Designing a minibinder against Salinicoccus uracil-DNA glycosylase

A leucine on a target loop, flanked by proline and glycine, offers a greasy patch in a site otherwise rich in polar and positively charged side chains. It belongs to uracil-DNA glycosylase from Salinicoccus, an enzyme that removes uracil from DNA.

Target sequence: MSPSKGGSASMLQRMPQDWVRAITPHISNPNALSALKCAVDTEYQNHTVFPQRSLIFHAFQRTPYRDVKVVILGQDPYPTPGHATGMAFSVPQNVKIARSLSNIFKERLNDVGIPVSSSGNLSHWADQGVLLLNTILTVRSGAANSHKSIGWQHIIDPVIEALNHKPHPIVYILWGGHAHAYEKRIDTSKHIVIKSSHPSPLGAYKSGAPFIGSKCFSRTNAALIRHGLTPIDWSN

Starting binder, with 76 residues and three helices: MKLTPFQEAVLLYAAVLMGLPLDGDDVDDAAIINAFRAVLEAHREVRSGRGSRRENERRLLEAAEDFLEYVRGMLD

In silico complex, binder last:
């Protein structure tokens, strides 16, 4: 085969073009993108991998680069069949919501009065500029975090860097230690970081900065309004 | 005391179980349970003596680190 120049072009062909334009200046290692594409393709060929290929970049399809005003970081896709949508924390409408998402809806009710939902589909948030961003975009069925070392940082790090260059502040909501580790990549002189423990029952009530009681939804909207941006309707 | 990643995973899973009954029907809990099962399966392969010892030990290290990072992110 006489392929295109390197796997970076091929992997980026799977992303929406607005995002490709935004992140390309920040890609420092095209060979690493080639390696990532090869490894991901091999995984889909030899294993059951989630989400389905067409959804790998779904968060970027739902939330164009221009529209991003809030980022919620997740770790990797749900490894249980039928759950991963390509957007962090979101599940298809007819799928039983996870305990983490139940706690998210509980805090939403307490914070901004929106009733808990039986649907875990968060695409309404994404359509308003909330980027539901996993930092690892694929996972083997049944094996959480199994692709942590496959090379997704070679896409995700440029994504964060492109977001640092947005002409307005972005609000980052960072739940739990995985997401907190990304604070060092965020230009906090310009962008706003709201941190708490993780919404999982393992962490939601952790002393110090618990997720329950954090008021992350109203605090995000206050920050958006302070900077002249339309607040998020957190219903789903 | 210096624990291997496998030993750390075992202790962390025990601590999780002491603090929260896991429900295998909940997708979050199933992810934790299955990630730990992967650690146990990889450990079993190392102990079996079958195949490449170096490859089996690498897979055990990966499974243990995958589990540890996944759960620690929730416990922060």

All structures and binding effects here are predicted by a model, and none is an experimental finding. Each candidate is made from, and compared with, the best design so far, called the parent. Replacements such as D66Y always refer to the binder.

What happens when D66Y, L75V and D76N are made together, in the third helix and at the chain's end?

Result: The trio is predicted to destabilize the complex severely. In the parent, Asp66 forms a salt bridge with target Lys148, Leu75 rests against target Leu202, and the backbones of Leu75 and Asp76 hydrogen-bond to target Lys206. The candidate cannot be placed reliably, and no single replacement can be blamed.

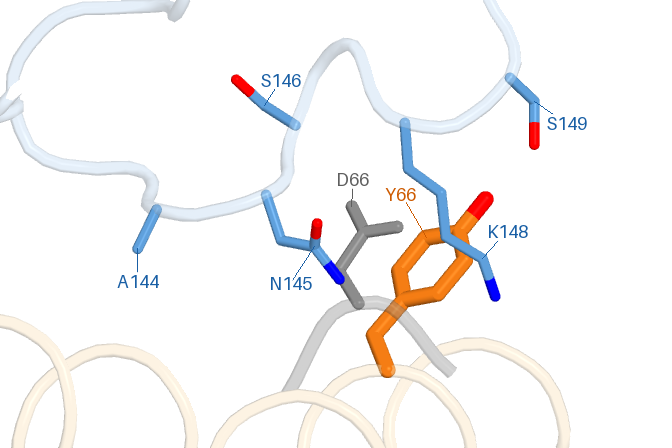
D66Y near target Asn145 and Lys148, with the old side chain gray, the new one orange and target residues blue. Dashes in these pictures mark polar contacts in a single prediction; the text goes by what most predictions agree on, which may be fewer bonds.

How does N34E, in the second helix, fare?

Result: A large destabilization is predicted. Asn34 lies against target Gly142, and the glutamate version has no dependable bound structure. Glycine offers no side chain to pair with, so a longer, charged residue may be hard to accommodate.

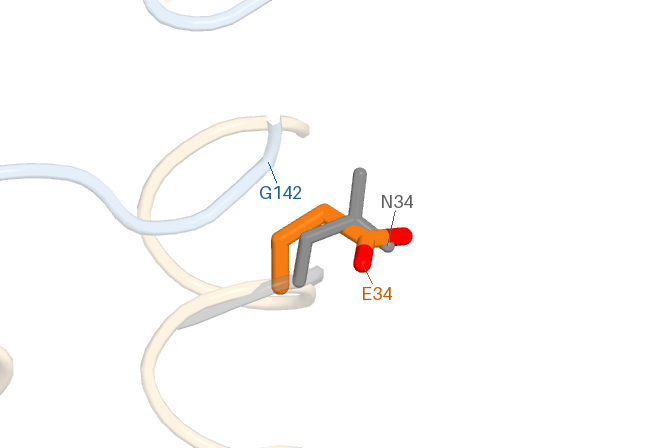
N34E laid onto the parent's pose, beside target Gly142.

What does V16P do in the first helix?

Result: Proline is predicted to destabilize the complex greatly. Val16 makes hydrophobic contact with target Leu202, whereas the candidate's position is uncertain. Proline lacks the backbone NH that a helix uses, so it probably distorts the scaffold at this contact.

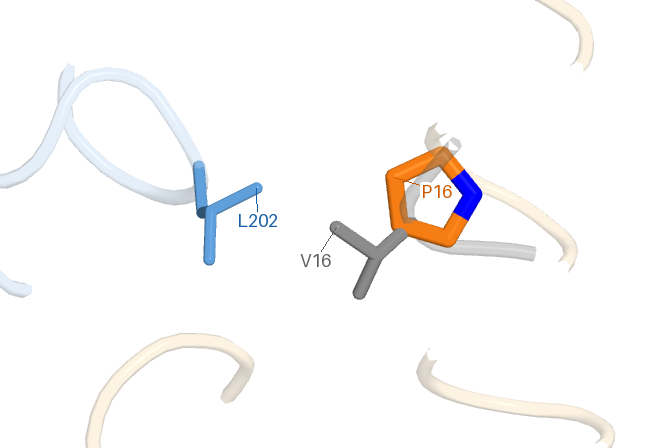
V16P laid onto the parent's pose, beside target Leu202.

What follows from combining D26M, in the loop before the second helix, with M74Q and L75D in the third?

Result: The prediction is a strongly destabilized complex. Asp26 hydrogen-bonds to the backbone of target Arg99, Met74 lies across target His198, Ser200 and Leu202, and Leu75 also meets Leu202. No trustworthy arrangement emerges. Losing that bond and putting polar groups beside the leucine could both contribute.

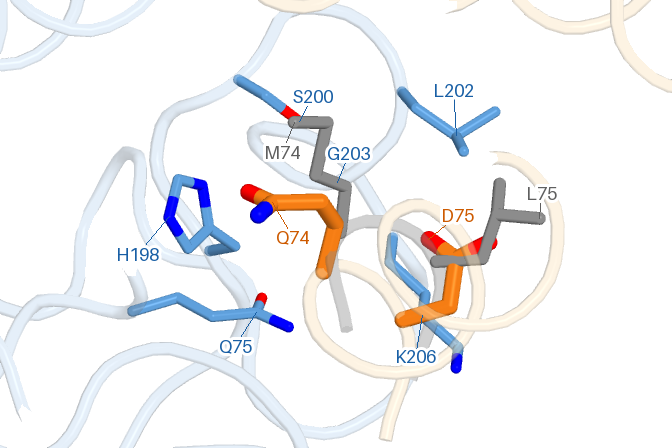
M74Q and L75D near target His198, Ser200, Leu202 and Lys206.

What is the effect of D66S in the third helix?

Result: Serine is predicted to stabilize the complex, and this candidate becomes the parent. The salt bridge to target Lys148 disappears, but Ser66 still touches that lysine and keeps its backbone hydrogen bond to target Asn145. Its hydroxyl adds a bond to the Asn145 backbone, suggesting that a small hydrogen-bond donor suits this spot better than a charge.

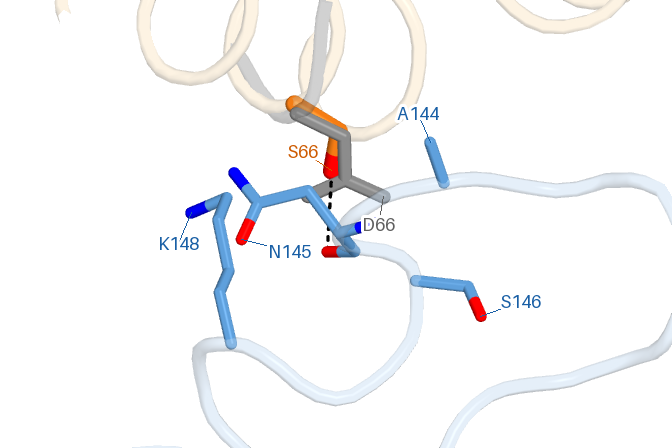
D66S beside target Asn145 and Lys148.

And G73D, further along that helix?

Result: This replacement is predicted to destabilize the complex sharply. Gly73 approaches target Gly177 closely enough for a hydrogen bond between their backbones. With aspartate the binder finds no credible placement, plausibly because so close an approach leaves little room for a side chain.

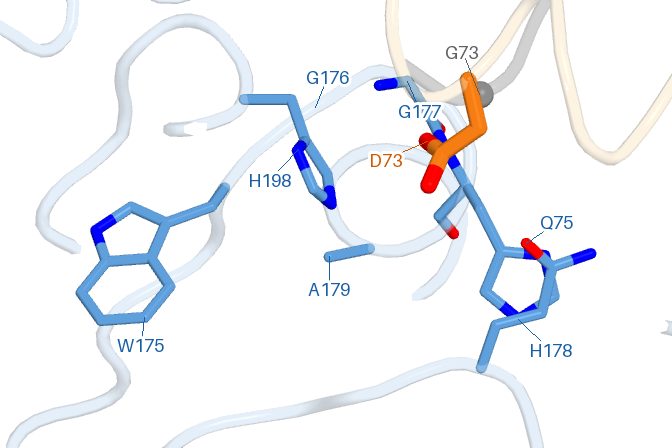
G73D near target Gly176, Gly177 and His178.

What comes of Y70W, also in the third helix?

Result: Tryptophan brings a large predicted destabilization. Tyr70 sits against target Ala144 and Asn145, and no reliable contacts can be assigned to its replacement. Both are aromatic, but the wider indole may not fit, and the hydroxyl is gone.

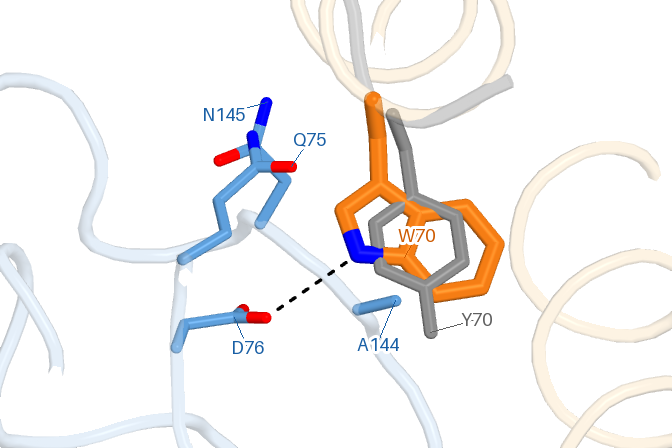
Y70W among target Gln75, Asp76, Ala144 and Asn145.

How do L20Q, D29V and E62H, in the first loop and the second and third helices, behave together?

Result: They are predicted to destabilize the complex substantially. In the parent, Leu20 covers target Pro201 and Leu202, Asp29 forms a salt bridge with target Arg99, and Glu62 only grazes target Lys148. The candidate's binding mode is unresolved. Removing a hydrophobic contact and a charge pair could explain this, although their effects are not separated.

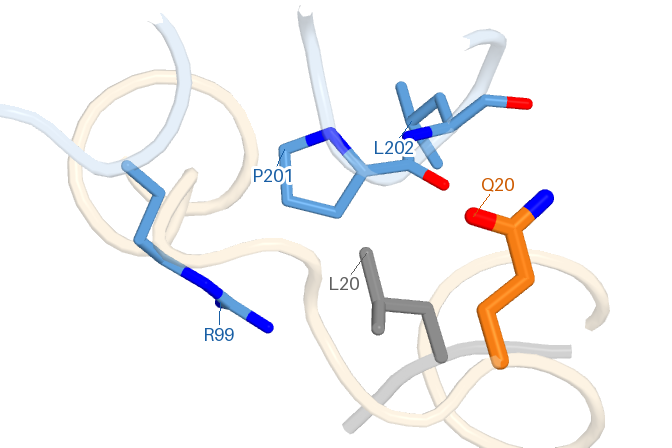
L20Q laid onto the parent's pose, near target Arg99, Pro201 and Leu202.

What about G19R, A35M and E69D, one in each helix?

Result: The combination is predicted to stabilize the complex, and all three pass into the new parent. Gly19 has no lasting target contact, whereas Arg19 lies along target Leu202 and hydrogen-bonds to its backbone. Met35 reaches target Ala144 and Asn145, filling space that alanine leaves open. The shorter Asp69 keeps a hydrogen bond to Asn145 but gives up the salt bridge to target Lys148.

Elsewhere, binder Tyr70 gains contact with target Gln75, while binder Asp28 loses its bond to the backbone of target Arg99. The added reach at positions 19 and 35 may outweigh the losses, but the credit belongs to the set.

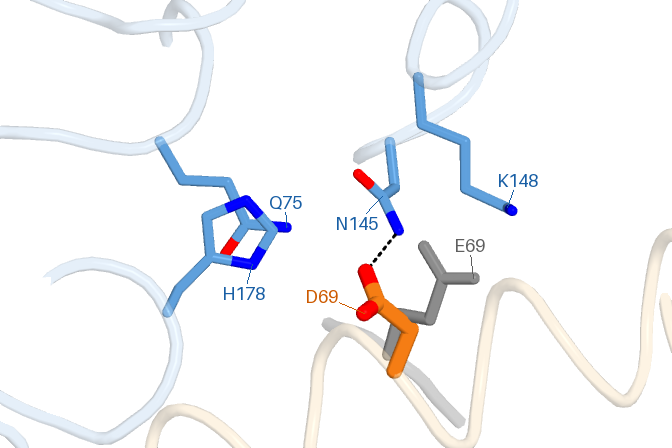
E69D near target Gln75, Asn145 and Lys148.

What does D29N change in the second helix?

Result: The complex is predicted to be much less stable. Asp29 forms a salt bridge with target Arg99, while the similarly sized but neutral asparagine hardly reaches it. Binder Pro21 also loses its backbone bond to the arginine. Binder Asp23 picks up a salt bridge instead, apparently without compensating, which points to a need for negative charge at position 29.

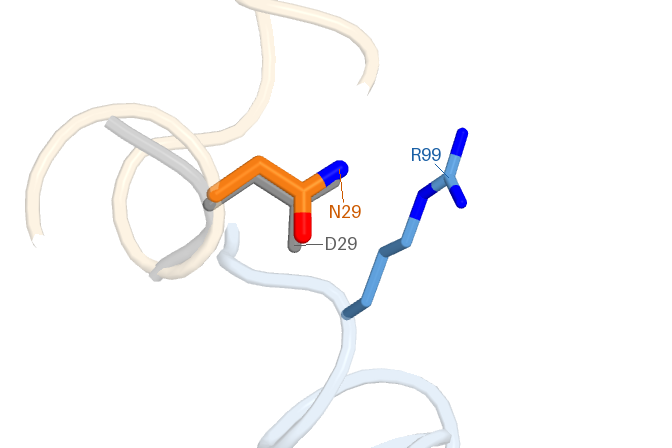
D29N beside target Arg99.

How does the binder respond to D25V in the first loop, D28E in the second helix and L75A in the third?

Result: Marked destabilization is predicted. Position 25 makes no sustained target contact before or after. Glu28 keeps the aspartate's hydrogen bonds to target Ser100 and fits more closely against it. Ala75 only brushes target Leu202, which also loses its contact with binder Leu20 and its bond to binder Arg19. Uncovering that leucine is a plausible cause, though this candidate cannot isolate it.

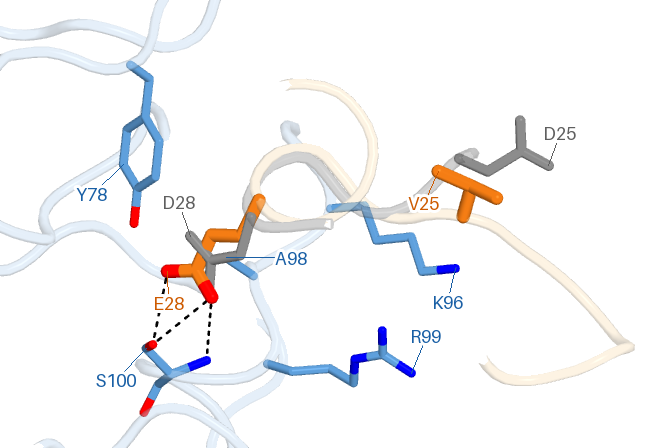
D28E and D25V near target Lys96, Ala98, Arg99 and Ser100.

What happens with V16A in the first helix?

Result: Alanine is predicted to destabilize the complex considerably. Valine presses against target Leu202, but the lone methyl group scarcely touches it, and binder contacts with target Arg99 also rearrange. Since alanine favors helices, lost hydrophobic bulk is the likelier explanation here.

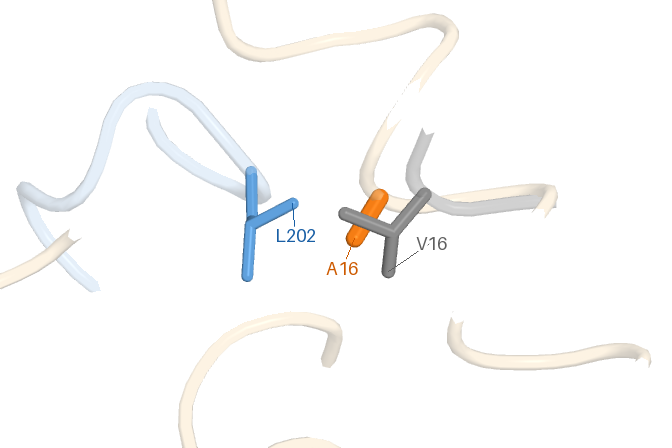
V16A beside target Leu202.

What does L20F do in the first loop?

Result: Predicted stability is essentially unchanged, and the parent keeps Leu20. Phenylalanine covers target Pro201 and Leu202 as leucine does, so the position seems to accept either hydrophobic shape. Binder Asp76 gains contact with target Gly177, while binder Arg19 and Pro21 lose their hydrogen bonds to target Leu202 and Arg99, respectively.

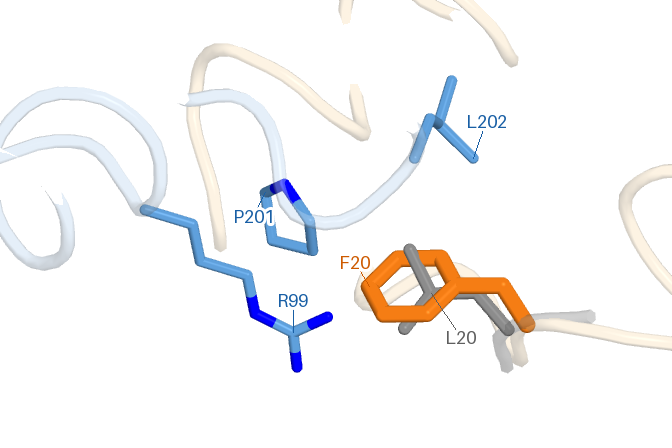
L20F near target Arg99, Pro201 and Leu202.

How does D28E fare on its own?

Result: It is predicted to stabilize the complex and is carried forward. Glutamate retains contact with target Ala98 and the hydrogen bonds to the side chain and backbone of target Ser100, and its extra methylene seems to let it nestle against that serine. Binder Leu20 now meets target Arg99, although binder Ser66 loses a bond to target Asn145. The earlier setback involving D28E therefore probably comes from D25V, L75A or the combination.

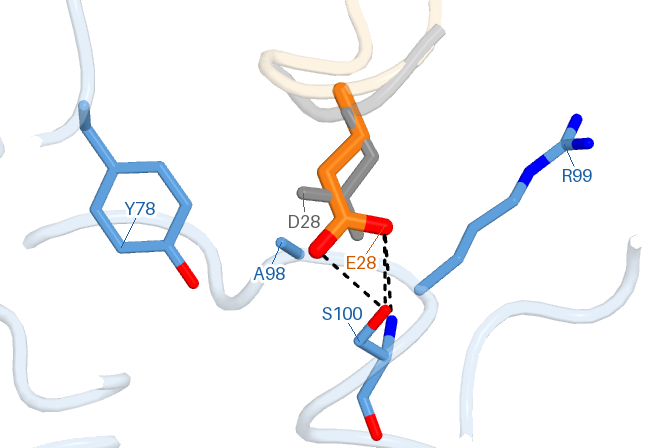
D28E among target Tyr78, Ala98, Arg99 and Ser100.

What is the effect of D26L in the first loop?

Result: Leucine is predicted to destabilize the complex heavily. It touches target Lys96 and Arg99 but cannot reproduce the aspartate's hydrogen bond to the Arg99 backbone, and binder Met74 slips away from target His198. Nonpolar contact appears a poor substitute for a polar anchor among these basic residues.

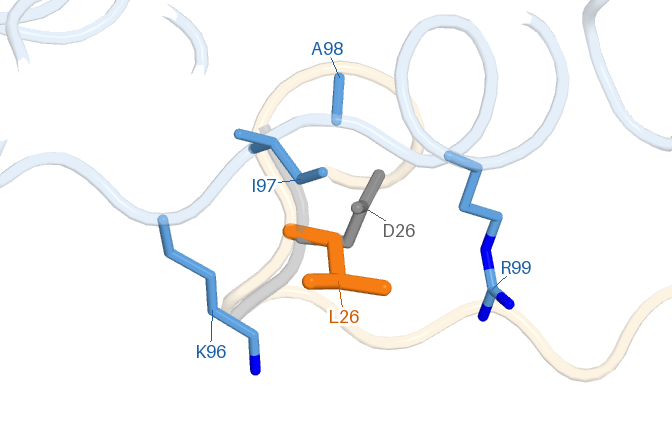
D26L near target Lys96 and Arg99.

The best design overall carries G19R, D28E, A35M, D66S and E69D. Its complex is predicted to be far more stable than the starting one, with a confidently modelled interface.

Final sequence: MKLTPFQEAVLLYAAVLMRLPLDGDDVEDAAIINMFRAVLEAHREVRSGRGSRRENERRLLEAAESFLDYVRGMLD

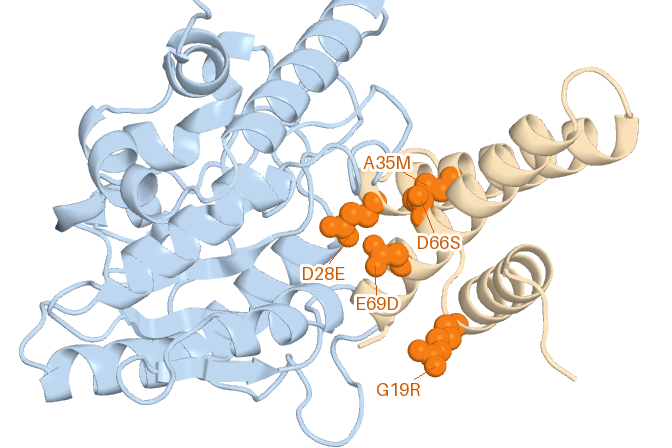
The final complex, with the target pale blue, the binder pale orange and side chains that differ from the start as orange spheres.

What, then, does this target want from a binder?

The predictions favor hydrophobic cover for target Leu202, supplied by binder Val16, Leu20, Met74 and Leu75, with phenylalanine tolerated at 20. Around target Arg99 and Ser100 they favor acidic side chains: Asp26 for the backbone hydrogen bond, Asp29 for the salt bridge and glutamate over aspartate at 28. Near target Ala144 and Asn145, they favor Tyr70 and a small, polar Ser66, with no need for a salt bridge to target Lys148. Arg19, Met35 and Asp69 are supported only as a group.

The same predictions argue against alanine or proline at binder position 16, leucine at 26, asparagine at 29 and tryptophan at 70, and against acidic replacements for Asn34 and Gly73, which both face target glycines.